# Side-chain changes in a minibinder against an archaeal YkgJ family protein

The starting design is an 86-residue helical minibinder, and its target is a YkgJ family cysteine cluster protein from Archaea. All structures are predicted, and every shift in binding is computed from them rather than measured.

Target sequence: MGVLLENKKILDDEIKLTKKTPLKEVLKFAYSCKCEMCSNGCKYGSGFLVEEDIGRIAKILNIKEEVLKKEFLEEIEKFNTKRFRPKILKQNRPYGKCIFFDEELKCKIHEAKPLECKISMACKPFGEQLSLWFMLDHFVNKDDAESVRQYAVYLKSGGKTLKGAELEVLVPDKEKLKKILSYEILK

Starting design: NPYLDKLKELKEQLEAGSRDAYEILREAWLTLDAHYKVEPKNEYVIKAFAIHNAFRRPFRKGGGFFTKEDQIDVLKDVIEIVEKVQ

This is the structural model for those sequences.
């Protein structure tokens, strides 16, 4: 293996997603990959759902959304934003099998593959930019003071981000940002 | 086994706190990727890489496994699996 396959590495490094990159453009980098890495990701985790995913999954499973949320999904909070993901089986580790994974069928909800699962290019270095884009679009809420504070803590602790997602860009009113970060604005 | 040796080195650095954890885990990803490209059909190589990928998502800090302890546990599991590669 010539790890000087720098062509693939160079291509990955040339991808420049920003906070403003529209979903249409993001999806161009999130093509269906059938390599062993992408095919086995569901053994070790699940992707977060956007609202549209819930309806699509419920439809293909022929169940009500309320049943889907109760029986198959778990709610996780990040950046003061709650999102559902398919339940995972944890065995005292931070990873585990997605409830929709089957050894024979693979992903039982493949026809309604969740957005984060679609953009999870596990075998590509640029997959990190896709994950950061998802974080910024669906977890960090610039209109929620607590979300902004949690994002500020994330950045201060060395968290990676994308161009266009600086605190001063998200909250351009400097006095408002100052009050948010000092807890003078609670909500 | 140079992949295993590198992973063990990275784990020691993580435990010591001598380097930024994000960069350590990124180098682990690159090491596992290189190993996978040499042995793409080896079940242990595939498993180790897939576990690390599931963990590597950067916005999952505080989501139950981004503590230093979680990072060390995952890398330990990955190393144990790679040790099974013959």
């Amino acid at each position: 293996m010539g790890v000087l396959l720098e062509n693939k590495k160079i291509l990955d490094d040339e991808i420049k997603l920003t906070k403003k990159t529209p979903l249409k453009e993001v999806l161009k980098f999130a093509y269906s990959c059938k390599c062993e890495m992408c095919s086995n990701g569901c053994k070790y985790g699940s992707g977060f759902l956007v609202e549209e995913d819930i309806g699509r999954i419920a439809k293909i499973l022929n169940i009500k959304e309320e049943v889907l949320k109760k029986e198959f999904l778990e709610e996780i909070e990040k950046f003061n934003t709650k999102r559902f993901r398919p339940k995972i089986l944890k065995q005292n580790r931070p990873y585990g099998k997605c409830i929709f994974f089957d050894e024979e069928l693979k992903c039982k909800i493949h026809e309604a593959k969740p957005l984060e699962c679609k953009i999870s290019m596990a075998c590509k270095p640029f997959g990190e930019q896709l994950s950061l884009w998802f974080m910024l679009d669906h977890f960090v809420n610039k209109d929620d003071a607590e979300s902004v504070r949690q994002y500020a803590v994330y950045l201060k602790s060395g968290g990676k981000t994308l161009k266009g997602a600086e605190l001063e860009v998200l909250v351009p009113d400097k006095e408002k940002l100052k009050k948010i970060l000092s807890y003078e604005i609670l909500k | 086994n140079p992949y295993l040796d590198k992973l063990k080195e990275l784990k020691e650095q993580l435990e010591a706190g001598s380097r930024d954890a994000y960069e350590i885990l990124r180098e682990a990803w690159l090491t596992l990727d290189a190993h996978y490209k040499v042995e793409p059909k080896n079940e242990y190589v595939i498993k180790a890489f897939a576990i690390h990928n599931a963990f590597r998502r950067p916005f999952r800090k505080g989501g139950g496994f981004f503590t230093k302890e979680d990072q060390i546990d995952v890398l330990k599991d990955v190393i144990e699996i790679v040790e099974k590669v013959q």

Binder helix 3 runs through the middle of the interface. Its Ala50, Ile51 and Ala54 lie against target Tyr44, its Phe59 meets target Phe48 and Met135, and its Arg57 forms a salt bridge with target Glu116. Helix 2 reaches target Glu128, Lys160 and the loop from Cys123 to Pro125, while helix 4 covers target Arg93, Pro94 and Tyr95. Each round modifies the best design so far, called the incumbent, and is compared with it.

## 1. p.Trp29Tyr

Binder Trp29, in helix 2, rests against target Cys123, Lys124 and Pro125. With tyrosine here, computed binding is about the same. The pose shifts and the smaller ring only grazes the loop, which suggests that the full tryptophan contact is dispensable. The starting design remains the incumbent.

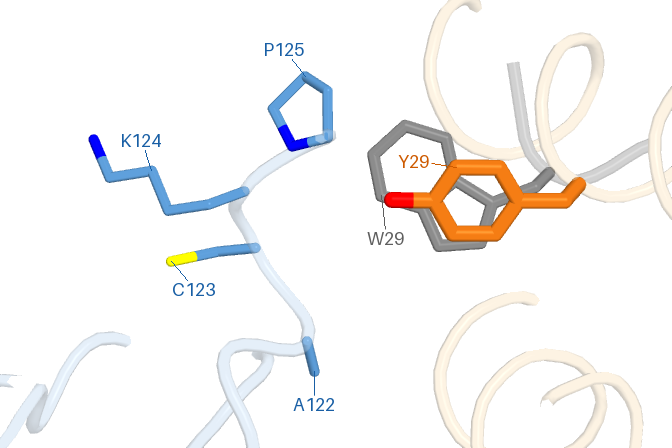
The p.Trp29Tyr site, with the old side chain in gray, the new one in orange and target Ala122, Cys123, Lys124 and Pro125 in blue. Here and below, any dashes link polar atoms that lie close in one sampled model; some don't hold up in repeat predictions, and the text doesn't count them.

## 2. p.Lys37Trp

Lys37, also in binder helix 2, has no lasting contact with the target. The tryptophan variant is far less likely to bind, by the model, and is dropped. It cannot be placed reliably on the target, so no contacts explain the loss.

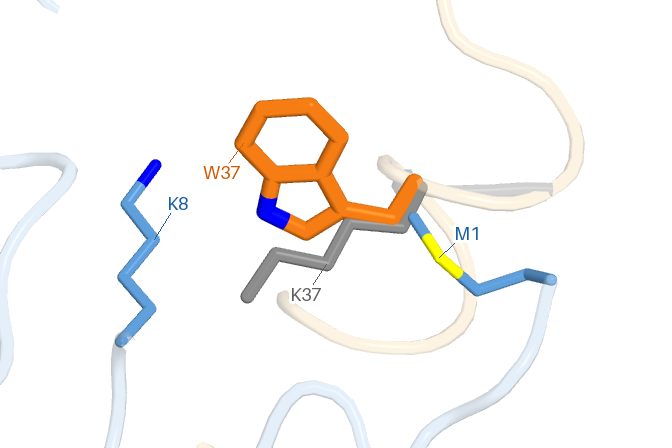
The p.Lys37Trp variant overlaid on the incumbent's pose, with target Met1 and Lys8.

## 3. p.Ile51Glu/p.Pro58Tyr

In binder helix 3, Ile51 touches target Tyr44 and Tyr95, and Pro58 touches target Leu132. Computed binding goes down sharply, and the incumbent stays. No dependable pose emerges. Burying a carboxylate between two aromatic rings is a plausible cost, though the bulky new tyrosine may also contribute.

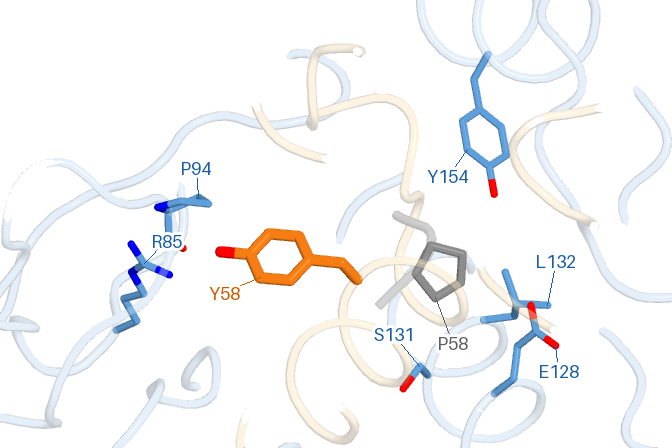
The p.Pro58Tyr change overlaid on the incumbent's pose, among target Glu128, Ser131, Leu132 and Tyr154.

## 4. p.Phe65Leu

Binder Phe65 sits in the loop after helix 3, without a regular target partner. Leucine leaves computed binding essentially level and is not kept. It settles against target Ile76 and Lys78, and the backbone of binder Gly63 gains a hydrogen bond to that lysine, but these additions bring no evident advantage.

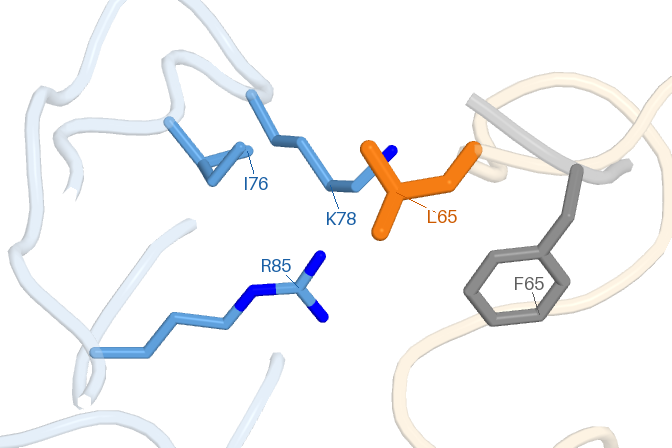
The p.Phe65Leu site with target Ile76, Lys78 and Arg85, the old binder superposed on the new pose.

## 5. p.Ile51Glu/p.Gly62Tyr

Binder Ile51 lies against target Tyr44 and Tyr95, while binder Gly62 hydrogen-bonds to target Lys78 through the loop backbone. By the model, this variant is much less likely to bind, and it is set aside. Its placement is uncertain. Both variants carrying Glu51 fare badly, which casts suspicion on the charge, but losing a flexible glycine could also distort the loop.

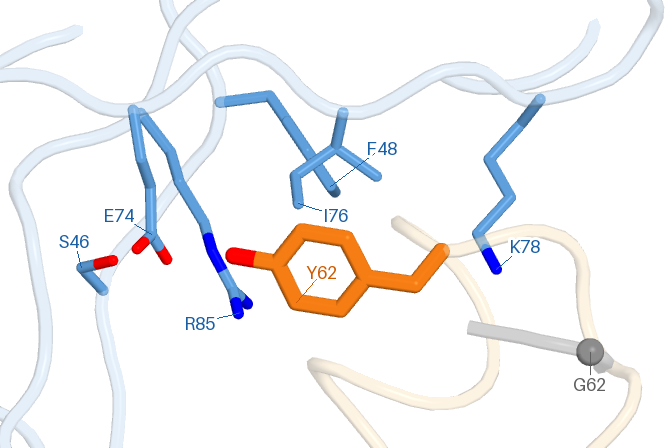
The p.Gly62Tyr change overlaid on the incumbent's pose, near target Phe48, Ile76, Lys78 and Arg85.

## 6. p.Trp29Thr/p.Lys37Ile

Binder Trp29 covers target Cys123 to Pro125, whereas binder Lys37 has no stable partner. Computed binding goes down, so neither change is kept. Neither new residue engages the target, and the pose moves, separating binder Asn53 from target Ala122 and binder Ile46 from target Glu36. Two beta-branched residues may unsettle helix 2, though their effects cannot be separated.

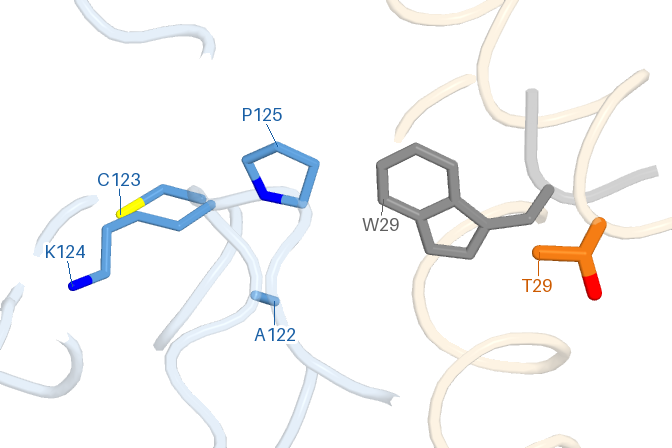
The p.Trp29Thr site beside target Ala122, Cys123, Lys124 and Pro125.

## 7. p.Tyr22Arg/p.Arg56Lys

Both binder residues engage target Glu128, Tyr22 by a hydrogen bond from helix 2 and Arg56 by a salt bridge from helix 3. The tyrosine also touches target Lys160. The variant is about as likely to bind, by the model, and the incumbent stands. Binder Arg22 hydrogen-bonds to the backbone of target Ser157, perhaps making up for Lys56, which finds no consistent partner.

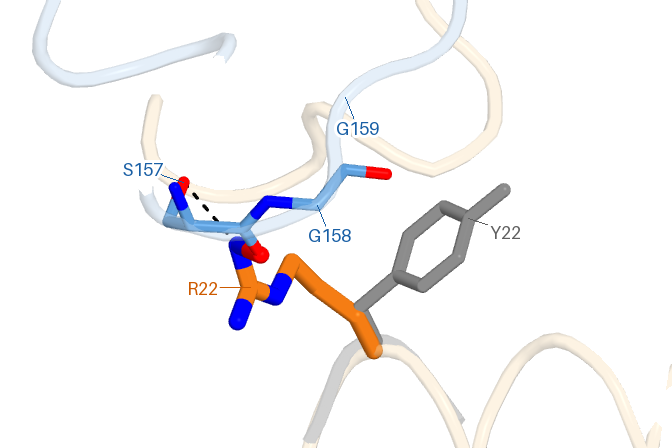
The p.Tyr22Arg site with target Ser157, Gly158 and Gly159, the old binder superposed on the new pose.

## 8. p.Ile46Asn/p.Asp73Ala

Ile46 in binder helix 3 meets target Glu36, and Asp73 in helix 4 meets target Arg93. Computed binding hardly moves, and the pair is not retained. In a shifted pose, Asn46 keeps its neighbour while Ala73 loses contact. Neither original side chain appears essential.

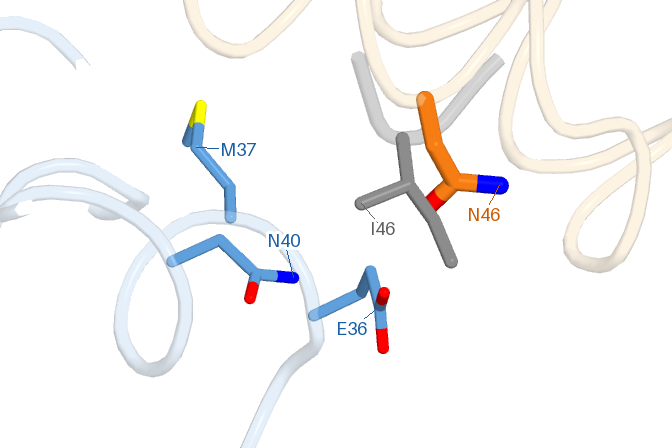
The p.Ile46Asn site facing target Glu36, Met37 and Asn40.

## 9. p.Phe49Leu/p.Phe65Glu

Phe49 in binder helix 3 leans on target Met37, and binder Phe65 is unengaged. The model finds no appreciable difference in binding, leaving the incumbent in place. Leu49 still reaches the methionine, and Glu65 forms salt bridges with target Lys78 and Arg85. However, the pose shifts and binder Arg56 loses its bridge to target Glu128, so gains and losses may cancel.

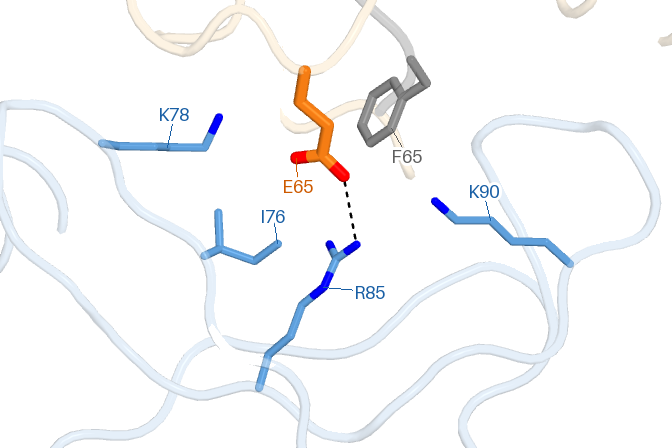
The p.Phe65Glu site with target Ile76, Lys78, Arg85 and Lys90, the old binder superposed on the new pose.

## 10. p.Phe49Tyr

This change adds a hydroxyl to binder Phe49, the ring against target Met37. Computed binding holds roughly steady, and phenylalanine stays. Tyr49 makes the same contact, as leucine does, suggesting that the methionine accepts various nonpolar surfaces.

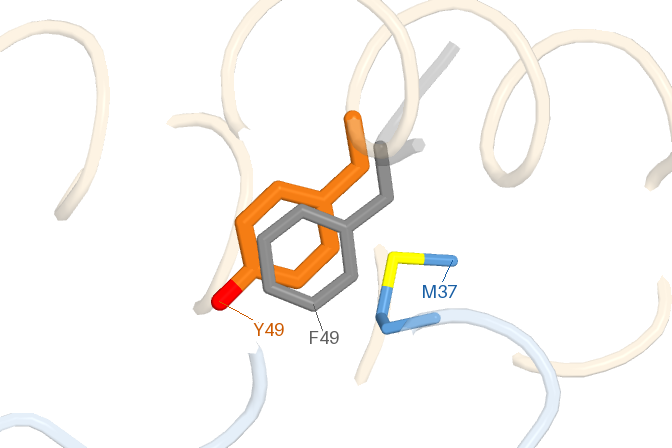
The p.Phe49Tyr site next to target Met37.

## 11. p.Asp33Arg

Asp33 in binder helix 2 makes no persistent target contact. With arginine, computed binding goes up, and the variant becomes the incumbent. Arg33 lies along target Pro125 and hydrogen-bonds to the backbone of target Cys123. Its length and hydrogen-bond donors probably let it use a carbonyl that aspartate cannot, outweighing a lost hydrogen bond between binder Asn53 and target Ala122.

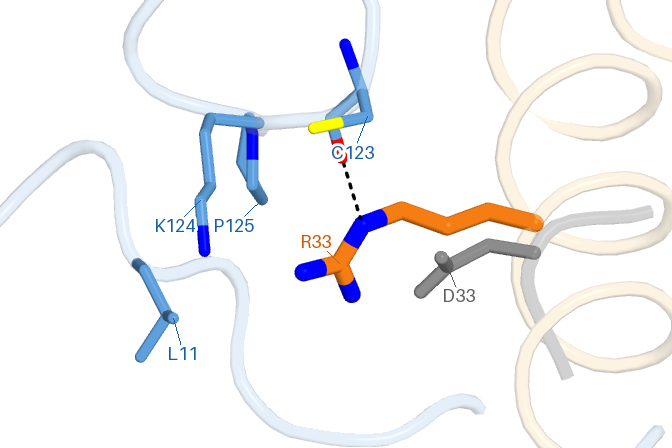
The p.Asp33Arg site with target Leu11, Cys123, Lys124 and Pro125.

## 12. p.Arg26Gln/p.Phe66His

In the new incumbent, Arg26 of helix 2 forms a salt bridge with target Glu128, and binder loop residue Phe66 touches target Pro94. Computed binding is little changed, so both originals stay. Gln26 only brushes the glutamate and His66 has no regular contact, implying that these two interactions contribute little here.

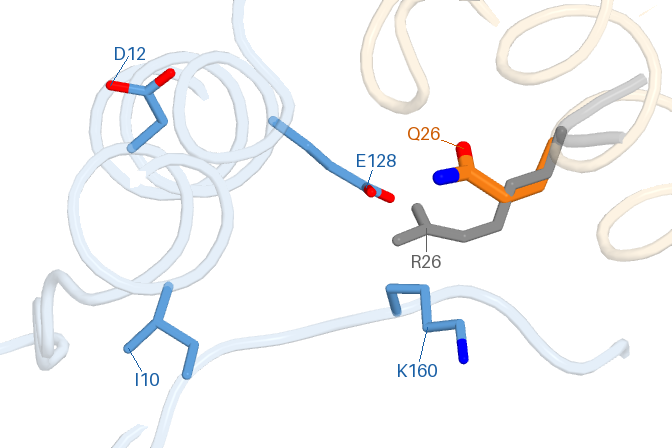
The p.Arg26Gln site with target Ile10, Asp12, Glu128 and Lys160.

## 13. p.Phe55Ile/p.Phe65Glu

Phe55 in binder helix 3 sits on target Pro94, while binder Phe65 still lacks a partner. The variant is more likely to bind, by the model, and both changes are carried forward.

Glu65 again bridges target Lys78 and Arg85, while Ile55 only skims target Pro94 and Tyr95. Binder Pro58 gains contact with target Glu128 and Leu132, and binder Phe59 with target Tyr154. The acid suits this basic patch, and a smaller residue at 55 may let the helix settle. Since round 9 includes Glu65 without a gain, any benefit from it seems to depend on context.

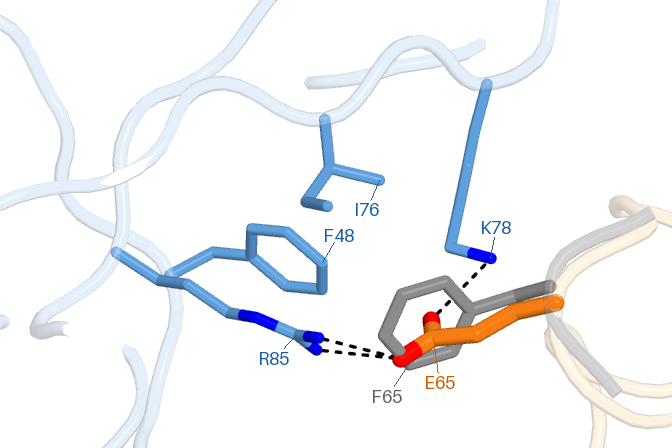
The p.Phe65Glu site with target Phe48, Ile76, Lys78 and Arg85.

## 14. p.Ile46Tyr/p.Asn53Trp

Along binder helix 3, Ile46 touches target Glu36 and Asn53 touches target Ala122. Computed binding goes down steeply, and the pair is discarded. Tyr46 and Trp53 hydrogen-bond to the target backbone at Met37 and Ser120, respectively, but the pose moves. Binder Glu23 loses target Lys160, and binder Trp29 loses target Cys123 and Lys124. The added bulk may lever helix 2 out of position.

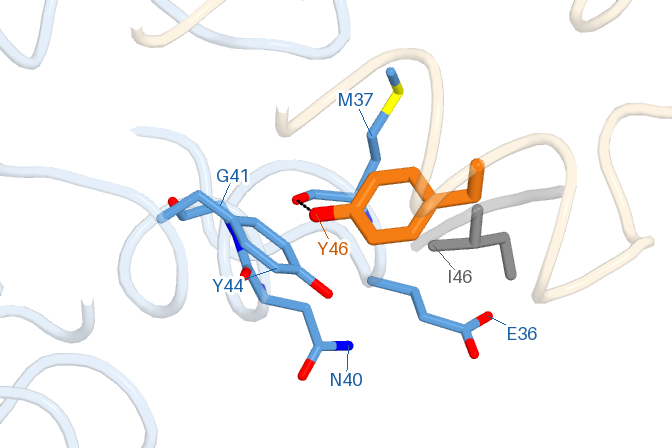
The p.Ile46Tyr site among target Glu36, Met37, Asn40 and Tyr44.

## 15. p.Asp20Asn/p.Asp73Ile

Binder Asp20, in the loop before helix 2, has no fixed partner, and binder Asp73 now only grazes target Arg93. Replacing both acids makes binding more likely, by the model, and gives a new incumbent. Asn20 hydrogen-bonds to the backbone of target Ser157, and Ile73 rests against target Arg93, plausibly along its aliphatic stem. Binder Tyr22 trades its hydrogen bond to target Glu128 for contact with target Tyr154, Gly158 and Gly159. Either change could account for the gain.

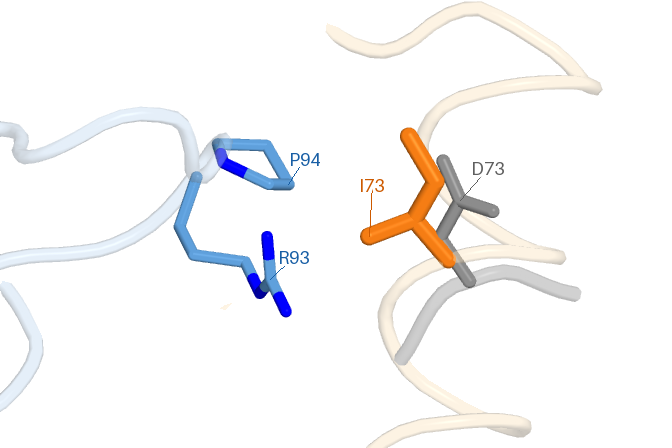
The p.Asp73Ile site beside target Arg93 and Pro94.

## 16. p.Glu23Asp/p.Arg56Tyr

Both binder residues form salt bridges, Glu23 in helix 2 with target Lys160 and Arg56 with target Glu128. Computed binding goes up, and the pair joins the incumbent. The shorter Asp23 keeps its bridge, and Tyr56 hydrogen-bonds to the glutamate. Binder Arg26 now also lies against that glutamate, and binder Arg57 gains a hydrogen bond to target Ser120, although binder Trp29 leaves its target loop. Tyrosine may relieve crowding of positive charges, but neither change is tested alone.

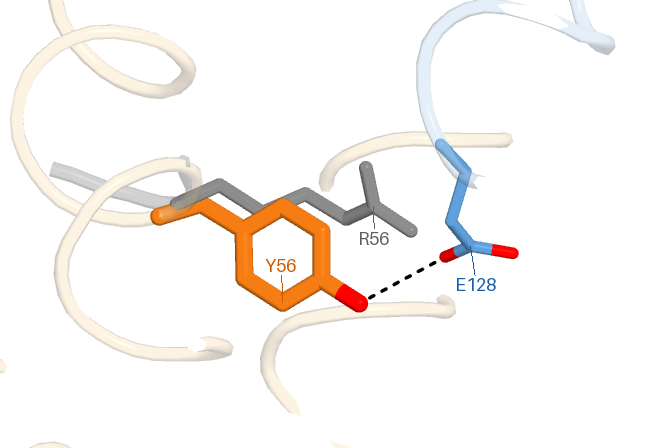
The p.Arg56Tyr site facing target Glu128.

## 17. p.Lys61Thr/p.Glu65Gly

Lys61, at the end of binder helix 3, pairs with target Glu116, hydrogen-bonds to target Ser131 and lies against target Phe134, Met135 and Phe139. Binder Glu65 bridges target Lys78 and Arg85. The variant is less likely to bind, by the model, and is not adopted.

Thr61 hydrogen-bonds to target Lys78 and keeps some packing, but the salt bridges from both positions vanish, as does the backbone hydrogen bond from binder Gly62. Lost charge pairing is a likely cause, with each position's share unknown.

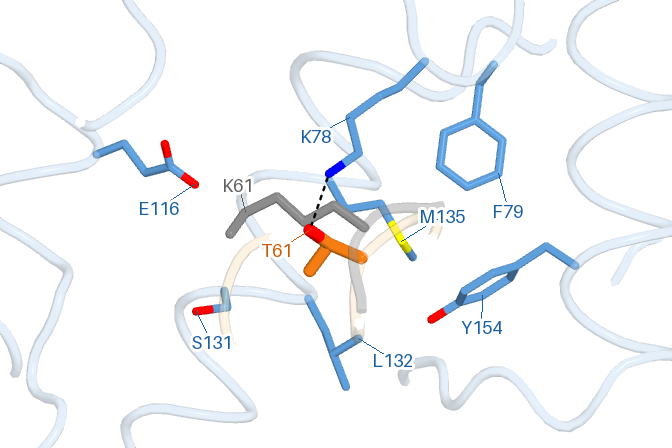
The p.Lys61Thr site among target Lys78, Glu116, Ser131, Leu132 and Met135.

## The final design and what the predictions favor

The best design overall comes from round 16: NPYLDKLKELKEQLEAGSRNAYDILREAWLTLRAHYKVEPKNEYVIKAFAIHNAIYRPFRKGGGEFTKEDQIIVLKDVIEIVEKVQ

It carries p.Asp20Asn/p.Glu23Asp/p.Asp33Arg/p.Phe55Ile/p.Arg56Tyr/p.Phe65Glu/p.Asp73Ile. By the model, it is far more likely to bind than the starting design, and its interface is predicted with confidence.

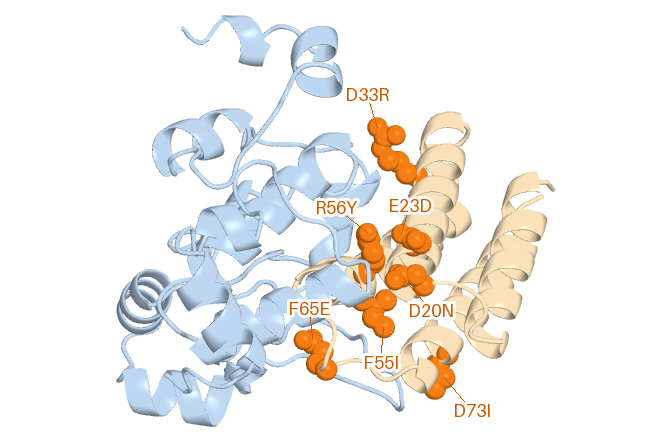
The whole final complex, with the target in pale blue, the binder in pale orange and side chains that differ from the start as orange spheres.

The predictions favor a compact, nonpolar face on helix 3, with binder Ala50, Ile51 and Ala54 against target Tyr44. Helix 4 extends it, placing Ile73, Val74 and the charged Asp77 along target Arg93 to Tyr95.

Around this core, they favor complementary charges: binder Arg57 and Lys61 at target Glu116, binder Glu65 at target Lys78 and Arg85, and an acid at binder position 23 facing target Lys160. Binder Tyr56 offers target Glu128 a neutral hydrogen-bond donor. A long arginine at binder position 33, reaching target Pro125, is the only change that raises computed binding on its own. Binder position 49 accepts phenylalanine, tyrosine or leucine, and position 29 accepts tryptophan or tyrosine.

The predictions argue against tryptophan at binder position 37. On the weaker evidence of paired changes, they also disfavor an acid at 51, large aromatics at both 46 and 53, beta-branched residues at both 29 and 37, and removing the charges at 61 and 65 together.